# Editing an antibody Fv against an Anisakis simplex BTB domain-containing protein

Target sequence: MFSQPSMIEAEKGIIEIMDSDYISVRAMLEYMYCGSTVKIENNVESVLALSEKYAIKPLKEFCGNYLASKINTNNLGETAAIAEMYSSIPLIKRCARYLSENRISVLRSKGWEELKKHNPELAIRLLEHSM

Starting Fv (heavy chain H: and light chain L:, each numbered sequentially): VH: EVQLVQSGAEVKKPGASVKVSCKASGYTISKSEMYWVRQAPGQGLEWIGEIGLSLRYANFNEKFKSRATLTVDTSTSTAYLELSSLRSEDTAVYYCARAGRDYYWGQGTLVTVSS VL: DIQMTQSPSSLSASVGDRVTITCKASQNINDVLAWFQQKPGKAPKGLIRSAGKLQSGVPSRFSGSGSGTDFTLTISSLQPEDFATYYCQQGLGEVDTFGQGTKVEIK

Modelled complex:
């Protein structure tokens, strides 16, 4: 419950990083002090960005695993871009595996076309990855 | 046909290092992850780590992170596992494996660590 | 780390028996689960990936099912060459992990 270290002291640190999305910062705090994942699941990419920015390894692993659990043909390209942007090793591995298992469907998807347009170097590396 | 051929058995003393090689053929080594796994005598399989040049990462079981190094020499199509500060409990058969649609395993390299 | 627990640790069976081996993950791993066969003195051999996709050359008597945390490997009619140790492996986490193995022995 709230028997953990003071939330006020944690929020003072959050005030010093007010250049971040406030909702995502609160989701991070609720995870750290209360174990709640509800707000994280609603804002997972933004929380992943915060976890990478502030090197919060358990939170980064949670966000990466959550995104990996949601990979599908239509979001593979976007998910791979997120994995690259925030250096999520578990997530990029899962994207590559998903692509290898669903190559035709993924390559025909609108999401893959967007990846090629906006991050062609990543798209090439994923295509060259042999599975 | 994918084939992984490993270097021969090694005998080492505690505190030494070992470098096991894994020569790949039948595919381009830089385009797949190479996994390393070990099996102590009479025991199960233990994942050591993996290296993926195309995805730009190397990742390790925490147990080995401070002592293991994974590299790939693309000019010789050979992957390497180097394990330092060897202990007697590092005695095991070490395998390389390529993950993908089909898994391919090397024949294994016995590393014996004894005083 | 995601822990993988296989059951049973060993079993005895006769040729022709239906054999079921289970693998339980300590947390949701979706379908990112592989099965391997290993005979004494030999390297492991891949059987199944993505929980239910057979590798090339694997006989159709092998099948896999499950998602999330509970997975099964089934051998519909055990053959003499199937006496071996079987391992599951999860590949979802940052660290891959294996089950402890299930030894299938001749009765």
């Amino acid at each position: 419950m709230f028997s953990q270290p003071s939330m006020i002291e944690a929020e003072k640190g959050i005030i010093e990083i007010m250049d971040s999305d406030y909702i995502s910062v609160r989701a991070m705090l609720e995870y750290m002090y209360c174990g709640s994942t509800v707000k994280i699941e609603n804002n997972v990419e933004s929380v992943l960005a915060l976890s990478e920015k502030y090197a919060i390894k358990p939170l980064k692993e949670f966000c990466g695993n959550y995104l990996a659990s949601k990979i599908n043909t239509n979001n593979l390209g976007e998910t791979a871009a997120i994995a690259e942007m925030y250096s999520s090793i578990p997530l990029i591995k899962r994207c590559a595996r998903y692509l290898s298992e669903n190559r035709i469907s993924v390559l025909r998807s609108k999401g893959w076309e967007e990846l090629k347009k906006h991050n062609p170097e990543l798209a090439i590396r994923l295509l060259e990855h042999s599975m | 046909e994918v084939q992984l051929v490993q270097s021969g058995a090694e005998v080492k003393k505690p505190g030494a290092s070992v470098k096991v090689s894994c020569k790949a053929s039948g595919y381009t080594i830089s385009k797949s992850e190479m996994y390393w796994v070990r099996q102590a005598p009479g025991q199960g399989l233990e994942w050591i780590g993996e290296i993926g040049l195309s995805l730009r990462y190397a990742n390790f079981n925490e147990k080995f992170k401070s002592r293991a190094t994974l590299t790939v020499d693309t000019s010789t199509s050979t992957a390497y596992l180097e394990l330092s500060s060897l202990r007697s409990e590092d005695t095991a058969v070490y395998y390389c494996a390529r993950a993908g649609r089909d898994y391919y395993w090397g024949q294994g390299t016995l590393v014996t660590v004894s005083s | 780390d995601i822990q993988m627990t296989q059951s049973p640790s060993s079993l005895s069976a006769s040729v022709g028996d239906r054999v079921t081996i289970t693998c339980k993950a300590s947390q949701n791993i979706n379908d990112v689960l592989a099965w391997f066969q290993q005979k004494p003195g030999k390297a492991p051999k891949g059987l199944i990936r993505s929980a239910g996709k057979l590798q090339s050359g694997v006989p159709s008597r092998f099948s896999g099912s499950g998602s999330g945390t509970d997975f099964t490997l089934t051998i519909s009619s055990l053959q003499p060459e199937d006496f071996a140790t079987y391992y599951c492996q999860q590949g979802l986490g940052e660290v891959d992990t294996f089950g402890q193995g299930t030894k299938v022995e001749i009765k």

All structures and outcomes described here were computed, and none was measured.

## Trial 1: H:Ser54→Asp

With H:Ser54→Asp in place, predicted binding rose. In CDR-H2, the aspartate hydrogen-bonded to target His129 and rested against it, as the serine had. Elsewhere, H:Lys31 gained a salt bridge to target Glu128, H:Tyr57 reached target Ile92 and L:Gly93 formed a backbone hydrogen bond with target Lys93, while H:Leu55 left target Ala96. The benefit may therefore have been indirect. This variant became the current lead.

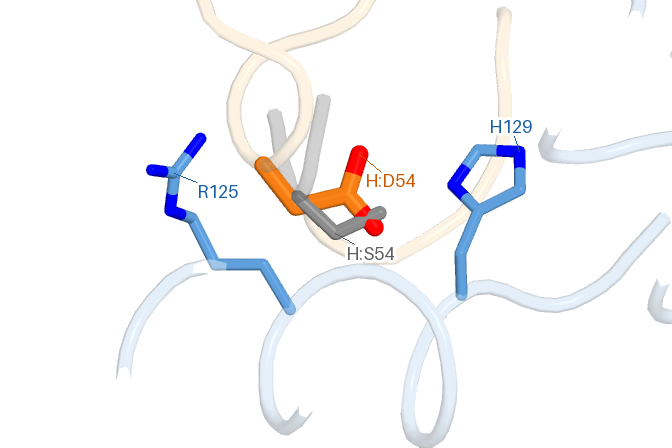
H:Ser54→Asp beside target Arg125 and His129, with the old side chain gray, the new one orange and target residues blue. Throughout, dashed lines are the polar contacts of just the one model drawn; the discussion ignores those that don't recur across predictions.

## Trial 2: H:Arg98→Lys, L:Asn30→His, L:Leu33→Arg

These edits were predicted to make the Fv a weaker binder than the current lead. In CDR-H3, H:Lys98 grazed target Met131 instead of Ser130. In CDR-L1, L:His30 kept the contact with target Ser69, and position L:33 still had no stable target partner.

H:Lys31 lost its backbone hydrogen bond to target Ser130, and H:Asp54 traded target His129 for a position near the like-charged Glu128. A looser hold on the target's tail may explain the decline. The edits were dropped.

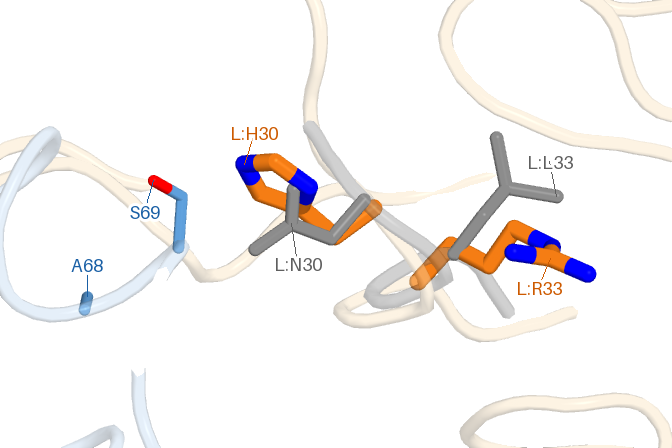
L:Asn30→His and L:Leu33→Arg, with target Ala68 and Ser69.

## Trial 3: H:Leu55→Val, H:Arg101→Lys, L:Asp96→Leu

This variant was modelled as binding far less tightly than the current lead and was discarded. Previously, H:Leu55 had leaned on target His129, H:Arg101 had brushed target Ser100 and Met131, and L:Asp96 in CDR-L3 had formed a salt bridge with target Lys93. The variant could not be placed reliably, so its contacts were unknown. Shortening the leucine and removing the acid were both plausible causes.

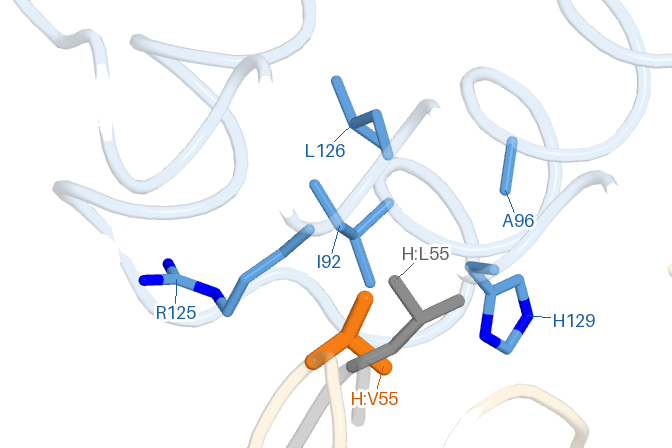
H:Leu55→Val, with target Ile92, Ala96, Arg125, Leu126 and His129.

## Trial 4: H:Asp54→Glu, L:Leu92→Pro, L:Asp96→Asn

For predicted binding, this combination was detrimental, and the current lead stood. The longer H:Glu54 still touched target His129 but no longer hydrogen-bonded to it. In CDR-L3, L:Pro92 gave up the leucine's contact with target Arg94 and only skimmed Asn65 and Pro90. Uncharged L:Asn96 reduced the salt bridge with target Lys93 to a hydrogen bond. Each edit sacrificed something, so none could be singled out.

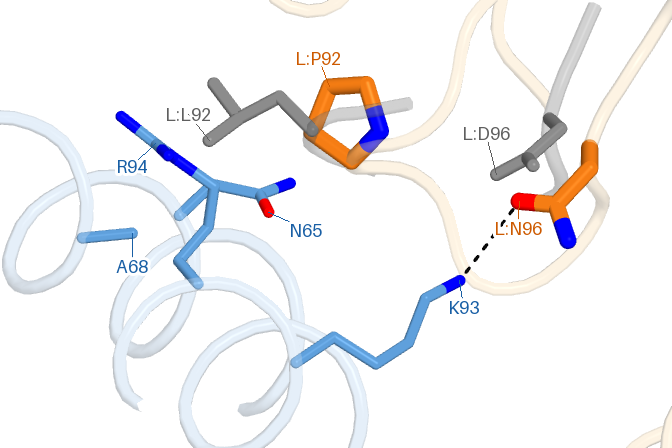
L:Leu92→Pro and L:Asp96→Asn, with target Asn65, Ala68, Lys93 and Arg94.

## Trial 5: H:Gly52→Ala

Once H:Gly52→Ala was introduced, computed binding improved. The CDR-H2 glycine had made no lasting target contact, whereas alanine lightly touched target His129. Meanwhile, H:Asp54 lost its hold on that histidine, so the contacts did not explain the gain. Alanine restricts the backbone more than glycine does and may have steadied the loop. The edit joined the current lead.

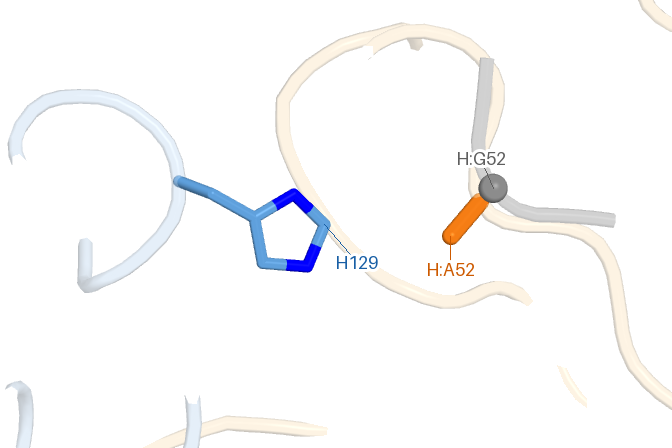
H:Gly52→Ala beside target His129.

## Trial 6: L:Leu92→Tyr, L:Glu94→Tyr

These CDR-L3 edits left the Fv's expected affinity about equal to that of the current lead. L:Tyr92 retained target Arg94 but lost Ala68. L:Tyr94 stayed against target Ile89 and Pro90, and it replaced an acid-to-acid approach to target Glu61 with packing.

That relief may have been offset elsewhere, since H:Arg56 lost its salt bridge to target Glu121 and L:Val32 left target Arg94. Neither tyrosine was kept.

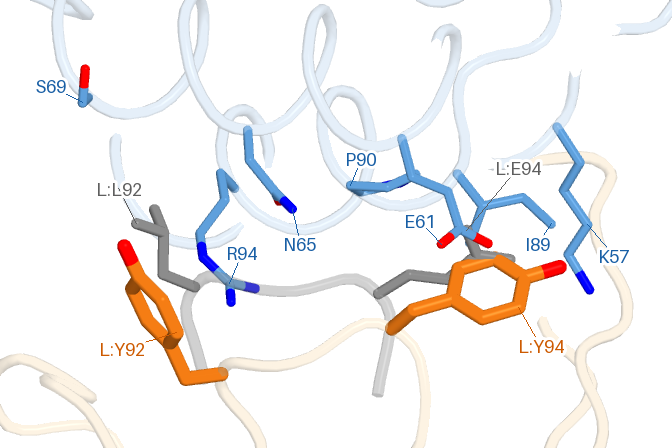
L:Leu92→Tyr and L:Glu94→Tyr, with target residues including Glu61, Ile89, Pro90 and Arg94.

## Trial 7: H:Tyr57→Phe, H:Ala58→Ile, L:Gly93→Ser

This variant was predicted to bind more tightly than the current lead. In CDR-H2, H:Phe57 covered target Ile89, Ile92 and Lys93 as tyrosine had, suggesting that the hydroxyl was dispensable. H:Ile58 lost the alanine's faint contact with target Ile89. In CDR-L3, L:Ser93 exchanged a backbone hydrogen bond with target Lys93 for a glancing contact with Glu61.

H:Asp54 regained target His129 and H:Leu55 reached target Ile92, although L:Leu92 left target Arg94. CDR-H2 may have settled more snugly, but no single edit could be credited. All three were carried forward.

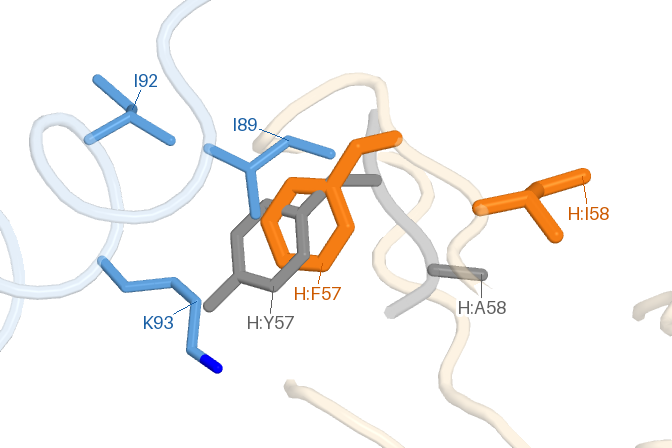
H:Tyr57→Phe and H:Ala58→Ile, with target Ile89, Ile92 and Lys93.

## Trial 8: H:Phe57→Glu, H:Arg101→Tyr, L:Glu94→Trp

Taken together, these edits harmed modelled binding and were set aside. H:Glu57 kept only target Ile89 from the patch the ring had covered. H:Tyr101 lost the arginine's packing against target Met131. L:Trp94 lay against target Glu61 and Pro90, without the earlier backbone hydrogen bond to Glu61 or contact with Ile89.

H:Arg56 also parted from target Glu121 and Arg125. An acid probably suited the target's isoleucines poorly, though that edit was not tested alone.

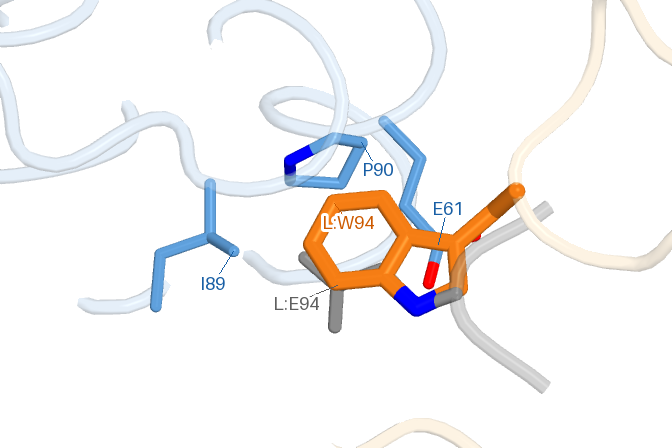
L:Glu94→Trp, with target Glu61, Ile89 and Pro90.

## Trial 9: H:Arg101→Lys

With H:Arg101→Lys in CDR-H3, predicted binding stayed level. Packing against target Met131 gave way to a hydrogen bond between the backbones. L:Ser50 gained a hydrogen bond to target Arg97, while L:Asp31 lost its salt bridge to target Arg94. Either basic residue seemed acceptable, which pointed toward the other edits as the trouble in trial 3. The current lead retained arginine.

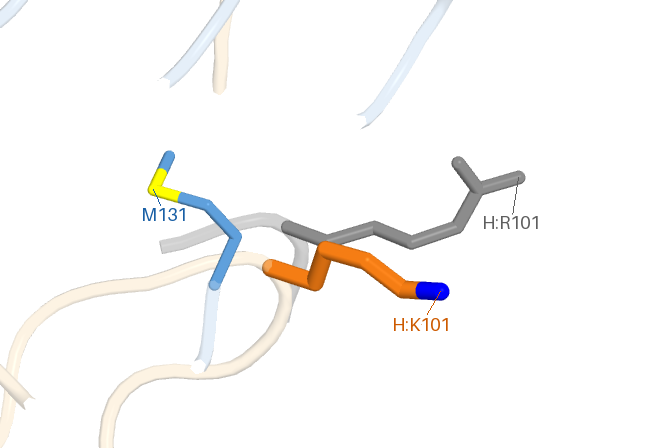
H:Arg101→Lys beside target Met131.

## Trial 10: L:Gly91→Ser

L:Gly91→Ser was expected to leave the Fv about as strong a binder as the current lead. The CDR-L3 glycine had just reached target Lys93, and serine added only a faint contact with target Arg97. The small polar side chain apparently fitted without finding a hydrogen-bond partner on the target. It was not adopted.

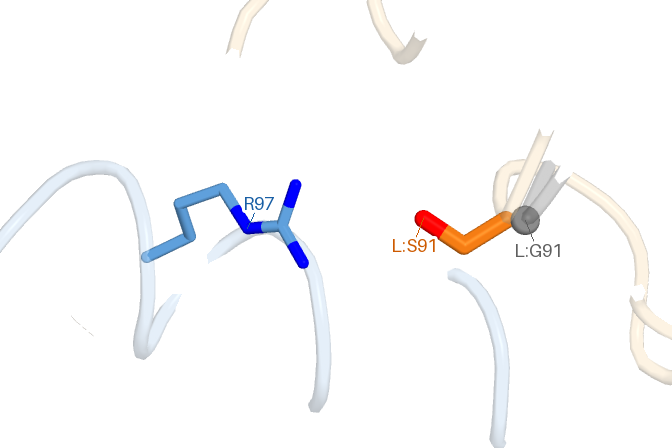
L:Gly91→Ser beside target Arg97.

## Trial 11: H:Asp54→Val

The H:Asp54→Val variant was computed to bind less tightly than the current lead. Aspartate had made a hydrogen bond to target His129 and a backbone hydrogen bond with Arg125, whereas valine merely rested against both. H:Lys31 also lost its salt bridge to target Glu128, and H:Leu55 slipped off target Ile92. Nonpolar packing seemed a poor substitute at this polar site, and aspartate stayed.

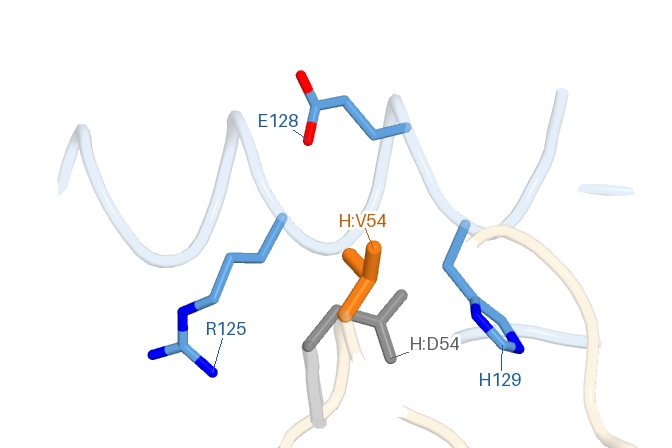
H:Asp54→Val, with target Arg125, Glu128 and His129.

## Trial 12: H:Glu33→Leu, H:Arg101→Phe, L:Ser93→Arg

As far as predicted binding went, this set was severely detrimental and was rejected. In CDR-H1, H:Glu33 had lightly touched target Lys93 and His129, and leucine kept only the latter. H:Phe101 merely skirted target Met131, where arginine had packed. L:Arg93 moved from the edge of target Glu61 onto Asn65.

As in trial 2, H:Lys31 lost its backbone bond to target Ser130, and H:Asp54 left target His129 and lay near Glu128. These indirect changes may have mattered, but they did not account for the size of the drop.

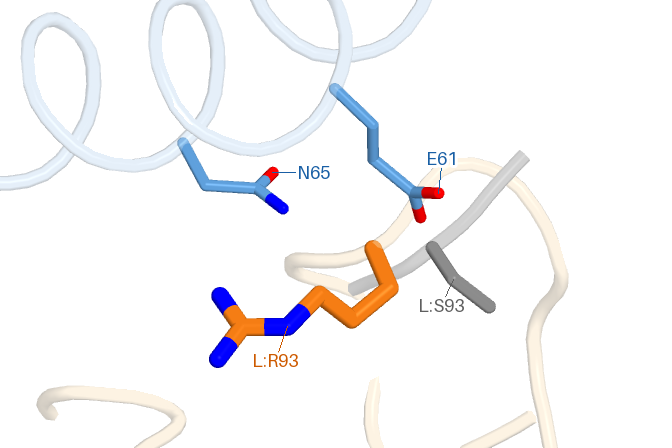
L:Ser93→Arg, with target Glu61 and Asn65.

## Trial 13: H:Leu55→Glu

With H:Leu55→Glu in place, modelled binding fell sharply. The CDR-H2 leucine had nestled among target Ile92, Ala96 and His129. No dependable bound arrangement emerged for the variant, but burying a charge in this largely nonpolar site would probably be costly. Leucine remained in the current lead.

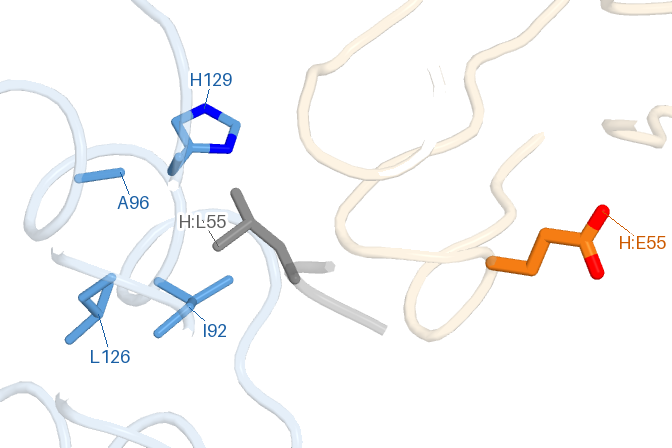
H:Leu55→Glu laid onto the earlier design's pose, with target Ile92, Ala96, Leu126 and His129.

## Trial 14: H:Asn59→Gln, L:Val95→Ala

This pair was predicted to make the Fv a stronger binder than the current lead. H:Gln59 in CDR-H2 met target Ile89 as asparagine had, and neither residue at L:95 in CDR-L3 consistently reached the target.

H:Arg101 gained a backbone hydrogen bond with target Met131, and L:Ser50 bonded to target Arg97, while L:Asp31 lost target Arg94 and L:Glu94 lost target Ile89. Similar shifts had brought no benefit in trial 9, so the contacts left the gain unexplained. Both edits were kept.

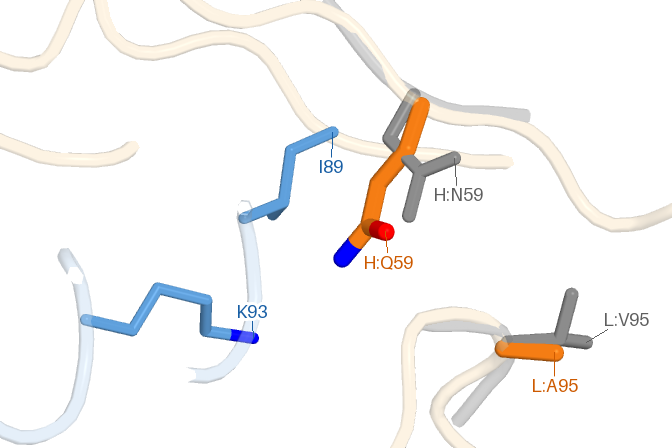
H:Asn59→Gln and L:Val95→Ala, with target Ile89 and Lys93.

## Trial 15: H:Asp54→Ser, H:Arg56→Gly

This CDR-H2 variant was expected to bind much less tightly than the current lead and was dropped. H:Ser54 held target His129 but lost the backbone hydrogen bond with Arg125. H:Gly56 forfeited the arginine's salt bridges to target Glu84 and Glu121 and most of its contact with Arg125. H:Lys31 also lost its salt bridge to target Glu128. Removing the arginine probably hurt, although trial 1 suggested that serine shared the blame.

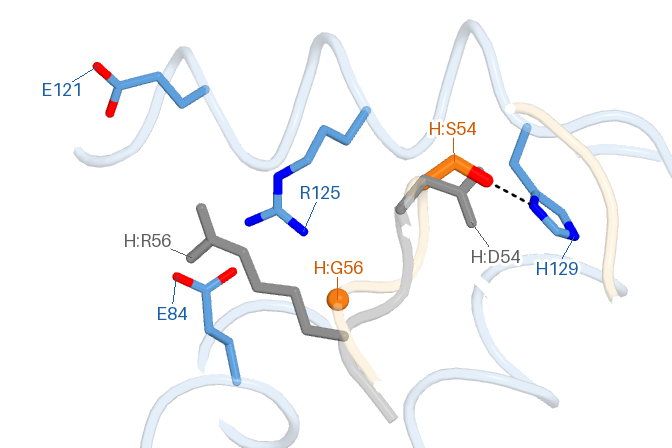
H:Asp54→Ser and H:Arg56→Gly, with target Glu84, Glu121, Arg125 and His129.

## The resulting design and the target's preferences

The best design came from trial 14 and was predicted to bind far better than the start. It carried H:Gly52→Ala, H:Ser54→Asp, H:Tyr57→Phe, H:Ala58→Ile, H:Asn59→Gln, L:Gly93→Ser and L:Val95→Ala.

Final Fv: VH: EVQLVQSGAEVKKPGASVKVSCKASGYTISKSEMYWVRQAPGQGLEWIGEIALDLRFIQFNEKFKSRATLTVDTSTSTAYLELSSLRSEDTAVYYCARAGRDYYWGQGTLVTVSS VL: DIQMTQSPSSLSASVGDRVTITCKASQNINDVLAWFQQKPGKAPKGLIRSAGKLQSGVPSRFSGSGSGTDFTLTISSLQPEDFATYYCQQGLSEADTFGQGTKVEIK

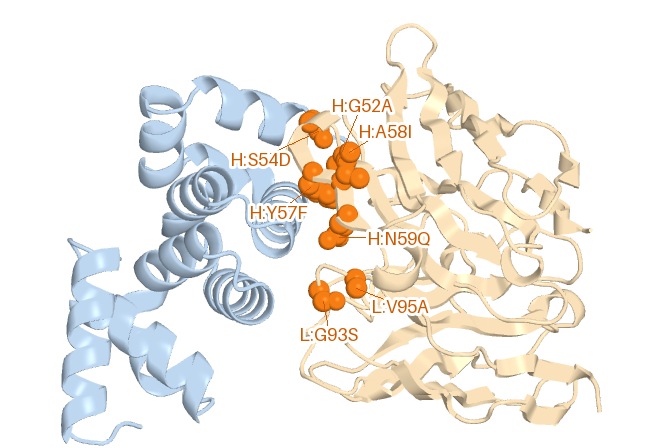
The final complex, with the target pale blue, the binder pale orange and side chains that differ from the start as orange spheres.

The predictions favored an interface built around CDR-H2. It did best with alanine at H:52, aspartate at H:54 beside target His129, and arginine at H:56 facing target Glu84 and Glu121. Leucine at H:55 and an aromatic ring at H:57 covered the nonpolar patch of target Ile89, Ile92 and Ala96.

Around that core, the favored design paired H:Glu50 and L:Asp96 with target Lys93, H:Lys31 with target Glu128, L:Asp31 with target Arg97, and L:Lys53 with target Glu101. CDR-H1 and CDR-H3 hydrogen-bonded to the target's tail at Ser130 and Met131.

Lysine at H:101, serine at L:91 and paired tyrosines at L:92 and L:94 were tolerated without predicted gain. The predictions argued most directly against glutamate at H:55 and valine at H:54. With less certainty, because those edits came in combinations, they also discouraged an acid at H:57 and removing the charge at H:56 or L:96.